Design review of an antibody Fv against RaiA

The target is the ribosome-associated translation inhibitor RaiA from the Bacteroidota/Chlorobiota group. Its site combines an acidic helical face with neighbouring loops, one of them rich in lysine.

Target sequence: MDINIKTTNFDADASLIDFVKTKINKLDKYFDGIIRSEVILNFNKSKKKFTDNKEAKVILEVPGNDLFAEKEAVSFEEAVDSVIDAIEKQVKKHKGKLRP

Starting Fv: VH: QVQLVQSGAEVKKPGSSVKVSCKASGGRFNYSAIGWVRQAPGQGLEWVGSVIFSSGTANYARKFQGRVTITADKSSNIAYMELTSLRFEDTAVYYCARQPRQYDPSSRRGYYAAVDVWGQGTTVTVSS VL: QSALTQPPSASGSPGQSVTISCTGTYNDIGKYNFVSWYQQHAGKVPKLMIFEVNLQLSGVPDRFSGSKSGNTASLTVSGLQAEDEADYYCSSFDSSLNRLVFGGGTKLTVL

A model of the two together, with the target as the first chain:
Amino acid sequence: MDINIKTTNFDADASLIDFVKTKINKLDKYFDGIIRSEVILNFNKSKKKFTDNKEAKVILEVPGNDLFAEKEAVSFEEAVDSVIDAIEKQVKKHKGKLRP
Amino acid sequence: QVQLVQSGAEVKKPGSSVKVSCKASGGRFNYSAIGWVRQAPGQGLEWVGSVIFSSGTANYARKFQGRVTITADKSSNIAYMELTSLRFEDTAVYYCARQPRQYDPSSRRGYYAAVDVWGQGTTVTVSS
Amino acid sequence: QSALTQPPSASGSPGQSVTISCTGTYNDIGKYNFVSWYQQHAGKVPKLMIFEVNLQLSGVPDRFSGSKSGNTASLTVSGLQAEDEADYYCSSFDSSLNRLVFGGGTKLTVL
């Protein structure tokens, strides 16, 4: 599948980029109809006082719809894991609707 | 609401060993490290070592190398610190600590230089 | 052993500002932006106040601020209140030792 990774308000290291690609590519194991994914990683600097400020958003293009999830955590790896868990549930639900 | 809950206080004799547990709950820990920081009475904070939860890779302060073993059990979300050949100067409060992954684009690895969640501490007293 | 140098004590009157320094080298303060600050009240566990030089954690009052210049990081507490009386520690990553290091701590007294 085609994977586009955008980062905002920080410069990602190579290990983070590789981690994201690996996690996104594993979604093909649940549904082989995924066309493309957009991953947005954002360091939320406006949340200087609060909780986890590493945000991950995934937009997954599948036949008939786009699937979306976003999460935040203390690290981008944890945010991505959380967002993948959420998007995986949506992929499984969407797959069930496509196989009448 | 990440929480770290440690095992209870220990009284030990010189030359013996202690194993302190740290139960992590309320969040994801896969890419964080669990560190151990001790504080002797009236003294400052001292890093003992850390383990990356997902890989089990551990790193130790040089002064503890050979006497400390730090492990993580992913299935139960428990980290352990075992310190052997105890001495009187090992009397301290031992904190487990979550260390978030930190990023620097000039490097190809993660860094663990902060503690964002502290356990309640475990008092280890070494006395004869 | 503390690898980072902090003054052993600091003091100020209510409403004043106090700055606590944390001095190291290029390899532990200068190179990266990984300085953190912790507050520890007597008999309590430490609490992270400042992350990555100048980012406040949830529940930390705006009067706590952090900065760095060269190999010295600073914690500034403005508008001192009695509850700010505590021990304060800095930490960073020492790239030469490949490990977490702490400062020796500063006892802040509110007069």

All structures and effects on binding described here are computed predictions, and none is a laboratory measurement. Numbering is sequential along each chain rather than by an antibody scheme. Binder residues are marked VH or VL, and unmarked residues belong to the target. Each mutant is built on and compared with the reference, the best design so far, which is initially the starting Fv.

Mutant 1. VH Ser32Gly + VL Gln56Ala + VL Leu57Ser. In CDR-L2, the glutamine makes backbone-to-backbone hydrogen bonds with Lys48 and Lys49 and rests against Lys49, while the leucine grazes Lys49 and Phe50. The CDR-H1 serine just reaches Glu78. This mutant is expected to be a weaker binder. It has no reliable predicted placement on the target. Backbone bonds do not require glutamine, so any harm may come through altered loop shape or lost packing.

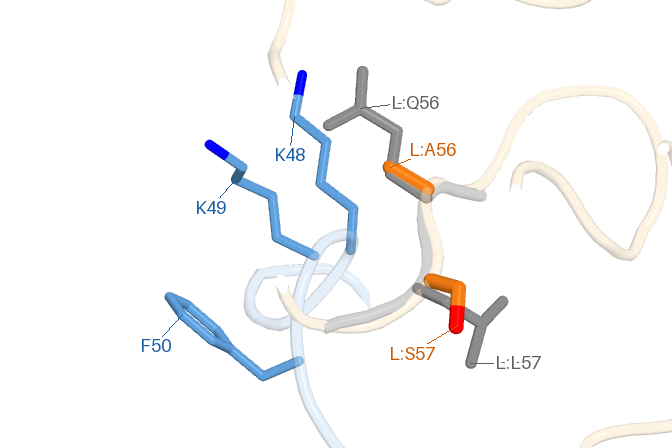
VL Gln56Ala + VL Leu57Ser are overlaid on the reference pose near Lys48, Lys49 and Phe50, with old side chains gray, new ones orange and target residues blue. Each close-up shows one of several predicted models, with close polar atoms joined by dashes; the discussion ignores those that don't recur across predictions.

Mutant 2. VH Arg98Val + VH Pro105Leu + VH Asp116Tyr. These CDR-H3 residues make only glancing contacts: the arginine with Val74 and Glu78, the proline with Asp11, and the aspartate with Val74. A weaker binder is expected. Its binding mode is uncertain, and such light contacts do not explain the loss.

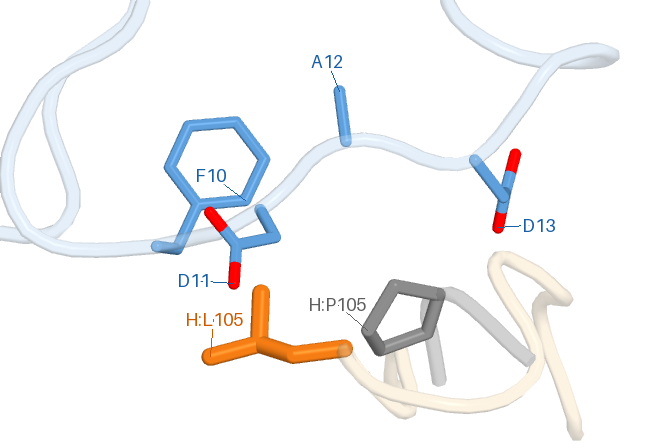
VH Pro105Leu is overlaid on the reference pose beside the target loop from Phe10 to Asp13.

Mutant 3. VH Arg28Glu + VH Pro100Ala + VL Ser58Leu. The CDR-H1 arginine lies along Glu78, Asp81 and Ser82, with a hydrogen bond to Ser82 and a salt bridge to Asp85. The CDR-H3 proline sits against Val74, and the CDR-L2 serine touches Phe50 and pairs its backbone with that of Lys49. The combination is expected to bind more weakly, and no dependable complex emerges. Glutamate may be repelled by the acidic helix, although its effect is not isolated.

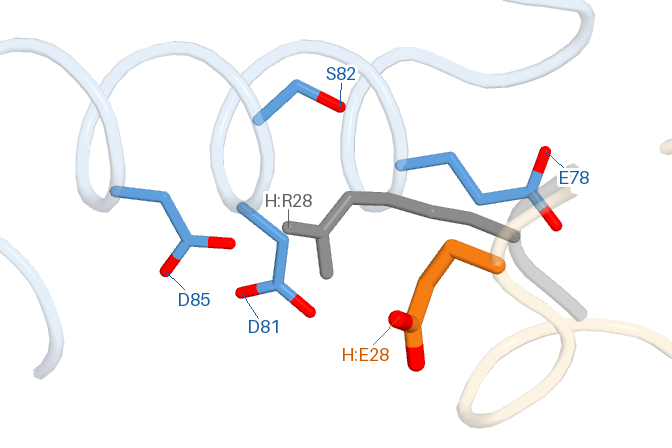
VH Arg28Glu is overlaid on the reference pose near Glu78, Asp81, Ser82 and Asp85.

Mutant 4. VH Arg101Lys + VL Leu55Ile. The CDR-H3 arginine forms salt bridges with Asp13 and Glu77 and a hydrogen bond with Ser15, while the CDR-L2 leucine leans on Lys48. The prediction is a weaker binder, with no settled position on the target. Lysine keeps the charge but lacks the branched guanidinium group, which probably lets arginine hold several partners at once.

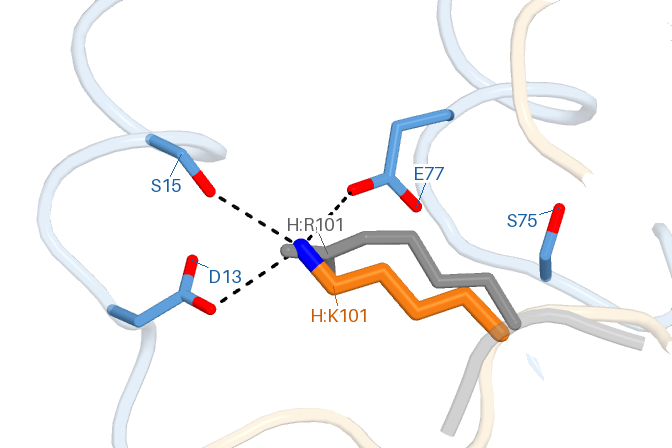
VH Arg101Lys is shown with Asp13, Ser15, Ser75 and Glu77.

Mutant 5. VH Asn30Lys + VH Arg101Leu + VL Leu57Pro. The CDR-H1 asparagine has no persistent target contact, the arginine links Asp13, Ser15 and Glu77, and the leucine brushes Lys49 and Phe50. This design is expected to be a weaker binder. Its new contacts are unresolved, but leucine cannot replace the arginine's polar bonds, which is a likely cost.

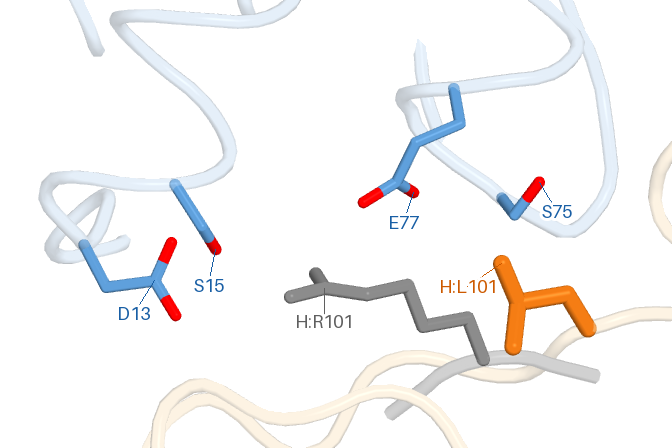
VH Arg101Leu is shown with Asp13, Ser15, Ser75 and Glu77.

Mutant 6. VH Phe29Tyr + VH Pro100Thr + VL Leu57Pro. The CDR-H1 phenylalanine skims Glu78, the proline rests on Val74, and the leucine lightly meets Lys49 and Phe50. Weaker binding is expected, and the Fv cannot be placed with confidence. Proline restricts the backbone, so removing one and adding another may reshape two loops.

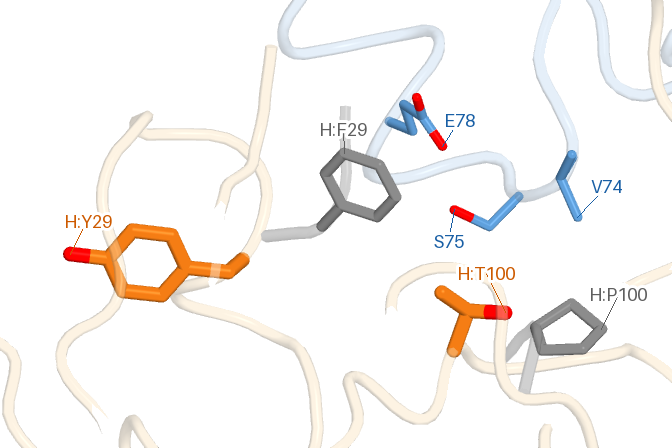
VH Pro100Thr + VH Phe29Tyr are shown with Val74, Ser75 and Glu78.

Mutant 7. VH Pro105Val + VH Asp116Asn. The proline is in marginal contact with Asp11, as is the aspartate with Val74. The pair is expected to give a weaker binder, so the starting Fv remains the reference. No clear binding mode is found. These residues may matter more for the shape of CDR-H3 than for direct contact.

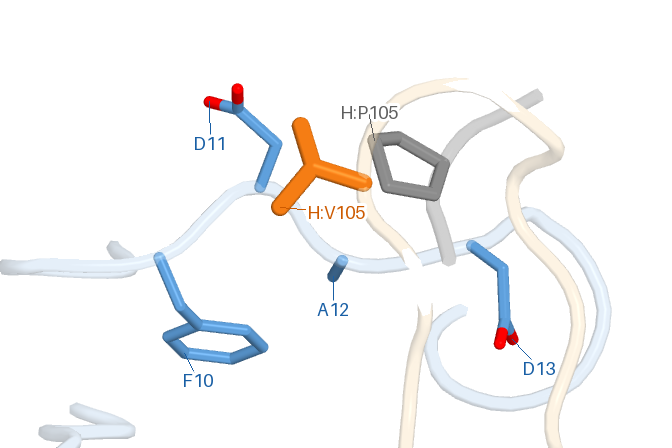
VH Pro105Val is overlaid on the reference pose beside Phe10, Asp11, Ala12 and Asp13.

Mutant 8. VH Asn30Lys + VH Arg98Tyr + VL Leu55Ile. The asparagine has no regular partner, the arginine grazes Val74 and Glu78, and the leucine lies against Lys48. This mutant is expected to be a far stronger binder and becomes the reference, carrying all three mutations forward. VH Lys30 forms a salt bridge with Asp81, despite the like charge of nearby Lys23. VH Tyr98 only brushes Val74, and VL Ile55 has no lasting contact. The pose also shifts. VH Arg28 leaves Asp81 and trades its Asp85 salt bridge for one with Glu78, VH Pro100 meets Phe50, VH Arg101 meets Ser75, and VL Gln56 loses its backbone bond to Lys48. The lysine's salt bridge plausibly helps, but no single mutation can take the credit. Two of them appear in mutants 4 and 5, where replacing VH Arg101 may mask any benefit.

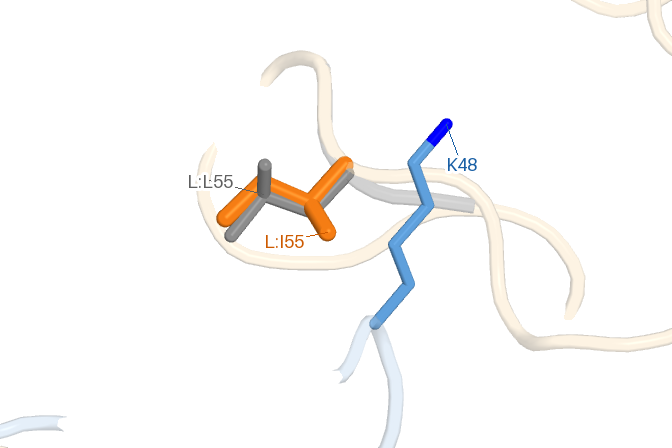
VL Leu55Ile is shown near Lys48, with the earlier binder overlaid on the mutant's pose.

Mutant 9. VH Pro105His + VH Gly110His + VL Phe51Trp. In the current reference, the proline rests on Asp11, the CDR-H3 glycine skims Asp13 and Ser15, and the framework phenylalanine lies against target Phe50. A far weaker binder is expected, with no trustworthy placement. All three side chains grow, so crowding is a reasonable guess.

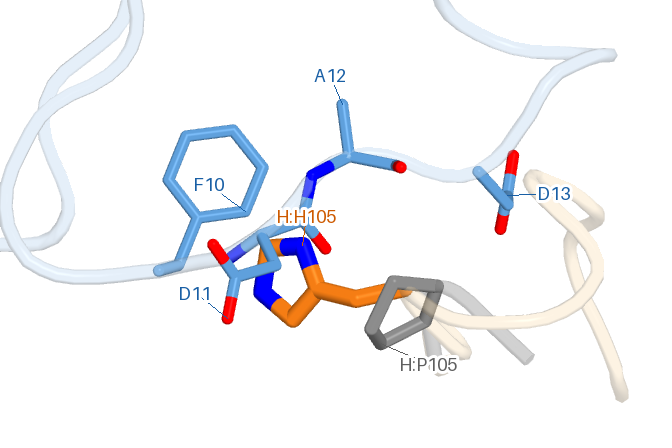
VH Pro105His is overlaid on the reference pose beside the target loop from Phe10 to Asp13.

Mutant 10. VH Arg108Asn + VL Phe51His. The CDR-H3 arginine just reaches Ala14 and Ser15, and the phenylalanine contacts Phe50. The result is expected to be a much weaker binder. Yet VH Asn108 still grazes Ser15 and VL His51 still meets Phe50, so the contacts hardly explain the size of the drop. The smaller, more polar histidine ring may be a poorer partner for Phe50.

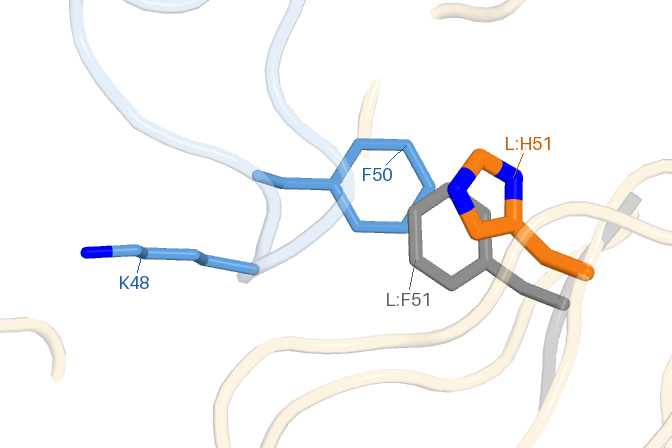
VL Phe51His is shown with Lys48 and Phe50.

Mutant 11. VH Tyr103Glu + VH Pro105Thr. The CDR-H3 tyrosine nestles among Leu16, Lys54, Phe76 and Glu77, hydrogen bonding to Glu77 and the Phe76 backbone. The proline rests on Asp11. Binding is predicted to be far weaker, and the complex is poorly defined. Glutamate probably forfeits the ring's packing while bringing a negative charge close to Glu77.

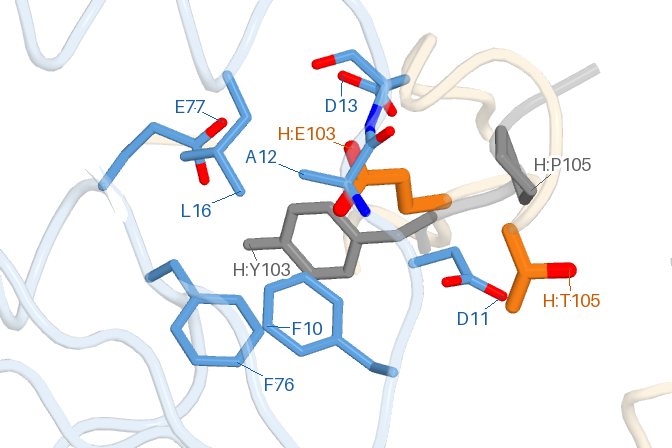
VH Tyr103Glu + VH Pro105Thr are overlaid on the reference pose near Asp11, Leu16, Phe76 and Glu77.

Mutant 12. VH Tyr31Asn + VH Arg108His. The CDR-H1 tyrosine covers Phe19, Glu77, Glu78 and Asp81 and hydrogen bonds to Asp81, while the arginine brushes Ala14 and Ser15. This pair is expected to make a far weaker binder. No reliable pose results, and asparagine is likely too short to span the tyrosine's patch. VH Arg108 also changes in mutant 10, however, so it may matter more than its contacts suggest.

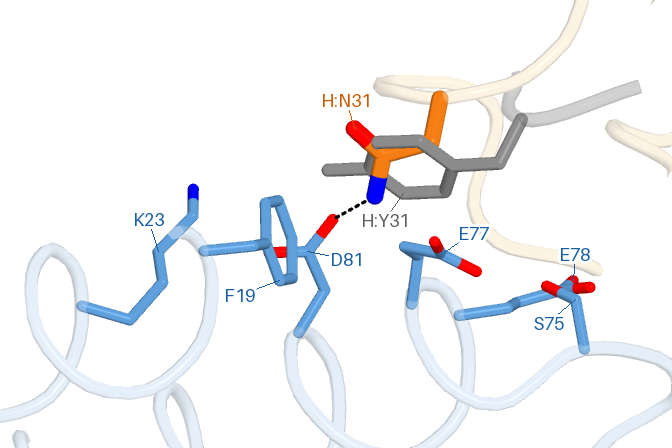
VH Tyr31Asn is shown with Phe19, Lys23, Ser75, Glu77, Glu78 and Asp81.

Mutant 13. VH Arg28Pro + VL Phe51Tyr. The arginine lies against Glu78 and forms a salt bridge with it, and the phenylalanine contacts Phe50. Expected to be a stronger binder, this mutant becomes the reference with both mutations retained. VH Pro28 still touches Glu78, without the salt bridge. VL Tyr51 keeps Phe50, adds Phe43 and hydrogen bonds to Asn53. Elsewhere, VH Gln102 and VH Ala114 lose their packing with Phe50, as does VL Leu57 with Lys49. The gain may come from adding a hydroxyl while preserving the ring, though the proline could contribute too.

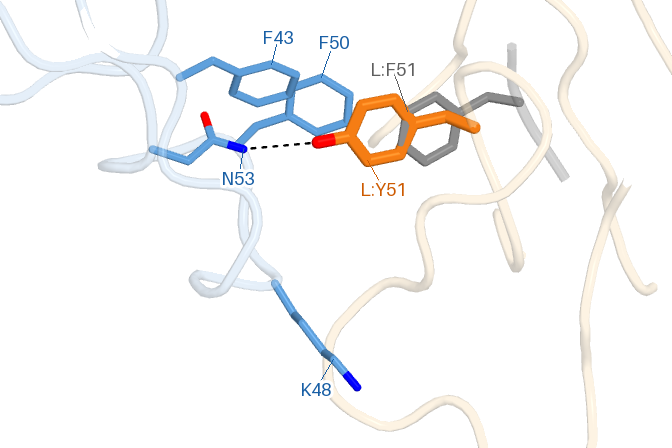
VL Phe51Tyr is shown with Phe43, Lys48, Phe50 and Asn53.

Mutant 14. VH Arg101Leu + VH Arg108Gly. The first arginine bonds with Asp13, Ser15 and Glu77 and lies along Ser75, while the second skims Ala14 and Ser15. A much weaker binder is expected, and its placement is uncertain. Removing two positive charges near an acidic surface, one of them in two salt bridges, is the probable cause.

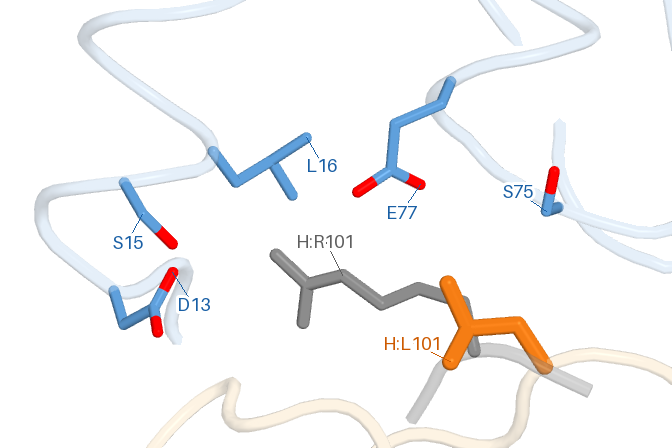
VH Arg101Leu is shown with Asp13, Ser15, Leu16, Ser75 and Glu77.

Mutant 15. VH Arg101Lys + VH Asp104Asn + VL Tyr51Phe. The arginine holds Asp13, Ser15, Ser75 and Glu77, the CDR-H3 aspartate grazes Asp11 and Asp13, and the tyrosine engages Phe43, Phe50 and Asn53. The mutant is expected to be a weaker binder. VH Lys101 keeps only Glu77, VL Phe51 keeps only Phe50, and VH Asn104 makes the same light contacts as before. VH Gly110 gains a backbone hydrogen bond to Asp13, and VH Gln102 and VH Ala114 regain Phe50, apparently too little to offset the lost polar bonds.

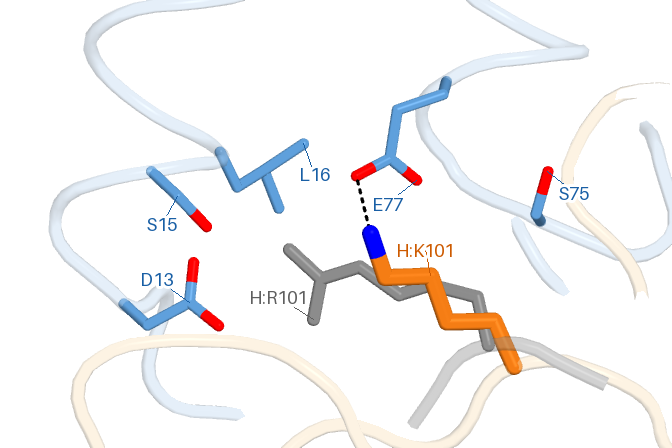
VH Arg101Lys is shown with Asp13, Ser15, Leu16, Ser75 and Glu77.

Mutant 16. VH Pro100Leu + VL Tyr51Phe. Both old residues press against Phe50, and the tyrosine also meets Phe43 and Asn53. The expectation is a far weaker binder, with no well-defined complex. Mutant 15 shares the VL mutation and suffers less, which suggests, without isolating it, that leucine crowds Phe50 or distorts CDR-H3.

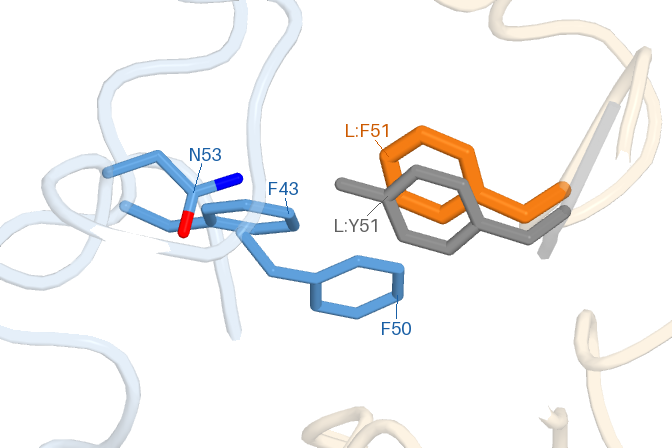
VL Tyr51Phe is overlaid on the reference pose near Phe43, Phe50 and Asn53.

The best design overall is mutant 13, which carries VH Arg28Pro + VH Asn30Lys + VH Arg98Tyr + VL Phe51Tyr + VL Leu55Ile. It is expected to be a far stronger binder than the starting Fv, and its interface is predicted with confidence.

Final Fv: VH: QVQLVQSGAEVKKPGSSVKVSCKASGGPFKYSAIGWVRQAPGQGLEWVGSVIFSSGTANYARKFQGRVTITADKSSNIAYMELTSLRFEDTAVYYCAYQPRQYDPSSRRGYYAAVDVWGQGTTVTVSS VL: QSALTQPPSASGSPGQSVTISCTGTYNDIGKYNFVSWYQQHAGKVPKLMIYEVNIQLSGVPDRFSGSKSGNTASLTVSGLQAEDEADYYCSSFDSSLNRLVFGGGTKLTVL

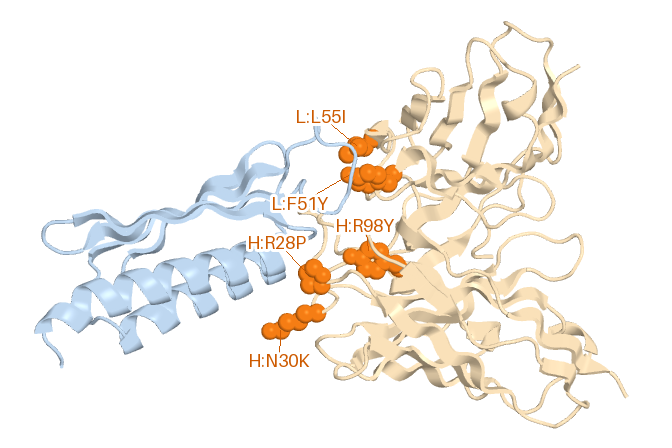
The whole final complex is shown with the target pale blue, the binder pale orange and side chains that differ from the start as orange spheres.

On the acidic face of RaiA, the predictions favor side chains that reach several partners. VH Arg101 bridges Asp13 and Glu77, VH Tyr31 and VH Tyr103 combine aromatic packing with hydrogen bonds, and VH Lys30 pairs with Asp81. Positive charge is not needed everywhere, since the best design does without arginine at VH positions 28 and 98.

Around the lysine-rich loop, they favor a ring with a hydroxyl, VL Tyr51, to engage Phe43, Phe50 and Asn53. In the final model, VL Ile55 adds nonpolar contact with Phe43 and Lys45, while VL Asp62 and the VL Ser58 backbone hold Lys48.

They disfavor replacing VH Arg101, even with lysine, putting smaller polar residues in place of VH Tyr31 or VH Tyr103, adding glutamate beside the acidic helix, and using histidine or tryptophan at VL position 51. VH Pro100, VH Pro105, VH Arg108 and VH Asp116 also appear best kept. Because every mutant combines mutations, each of these preferences remains an inference.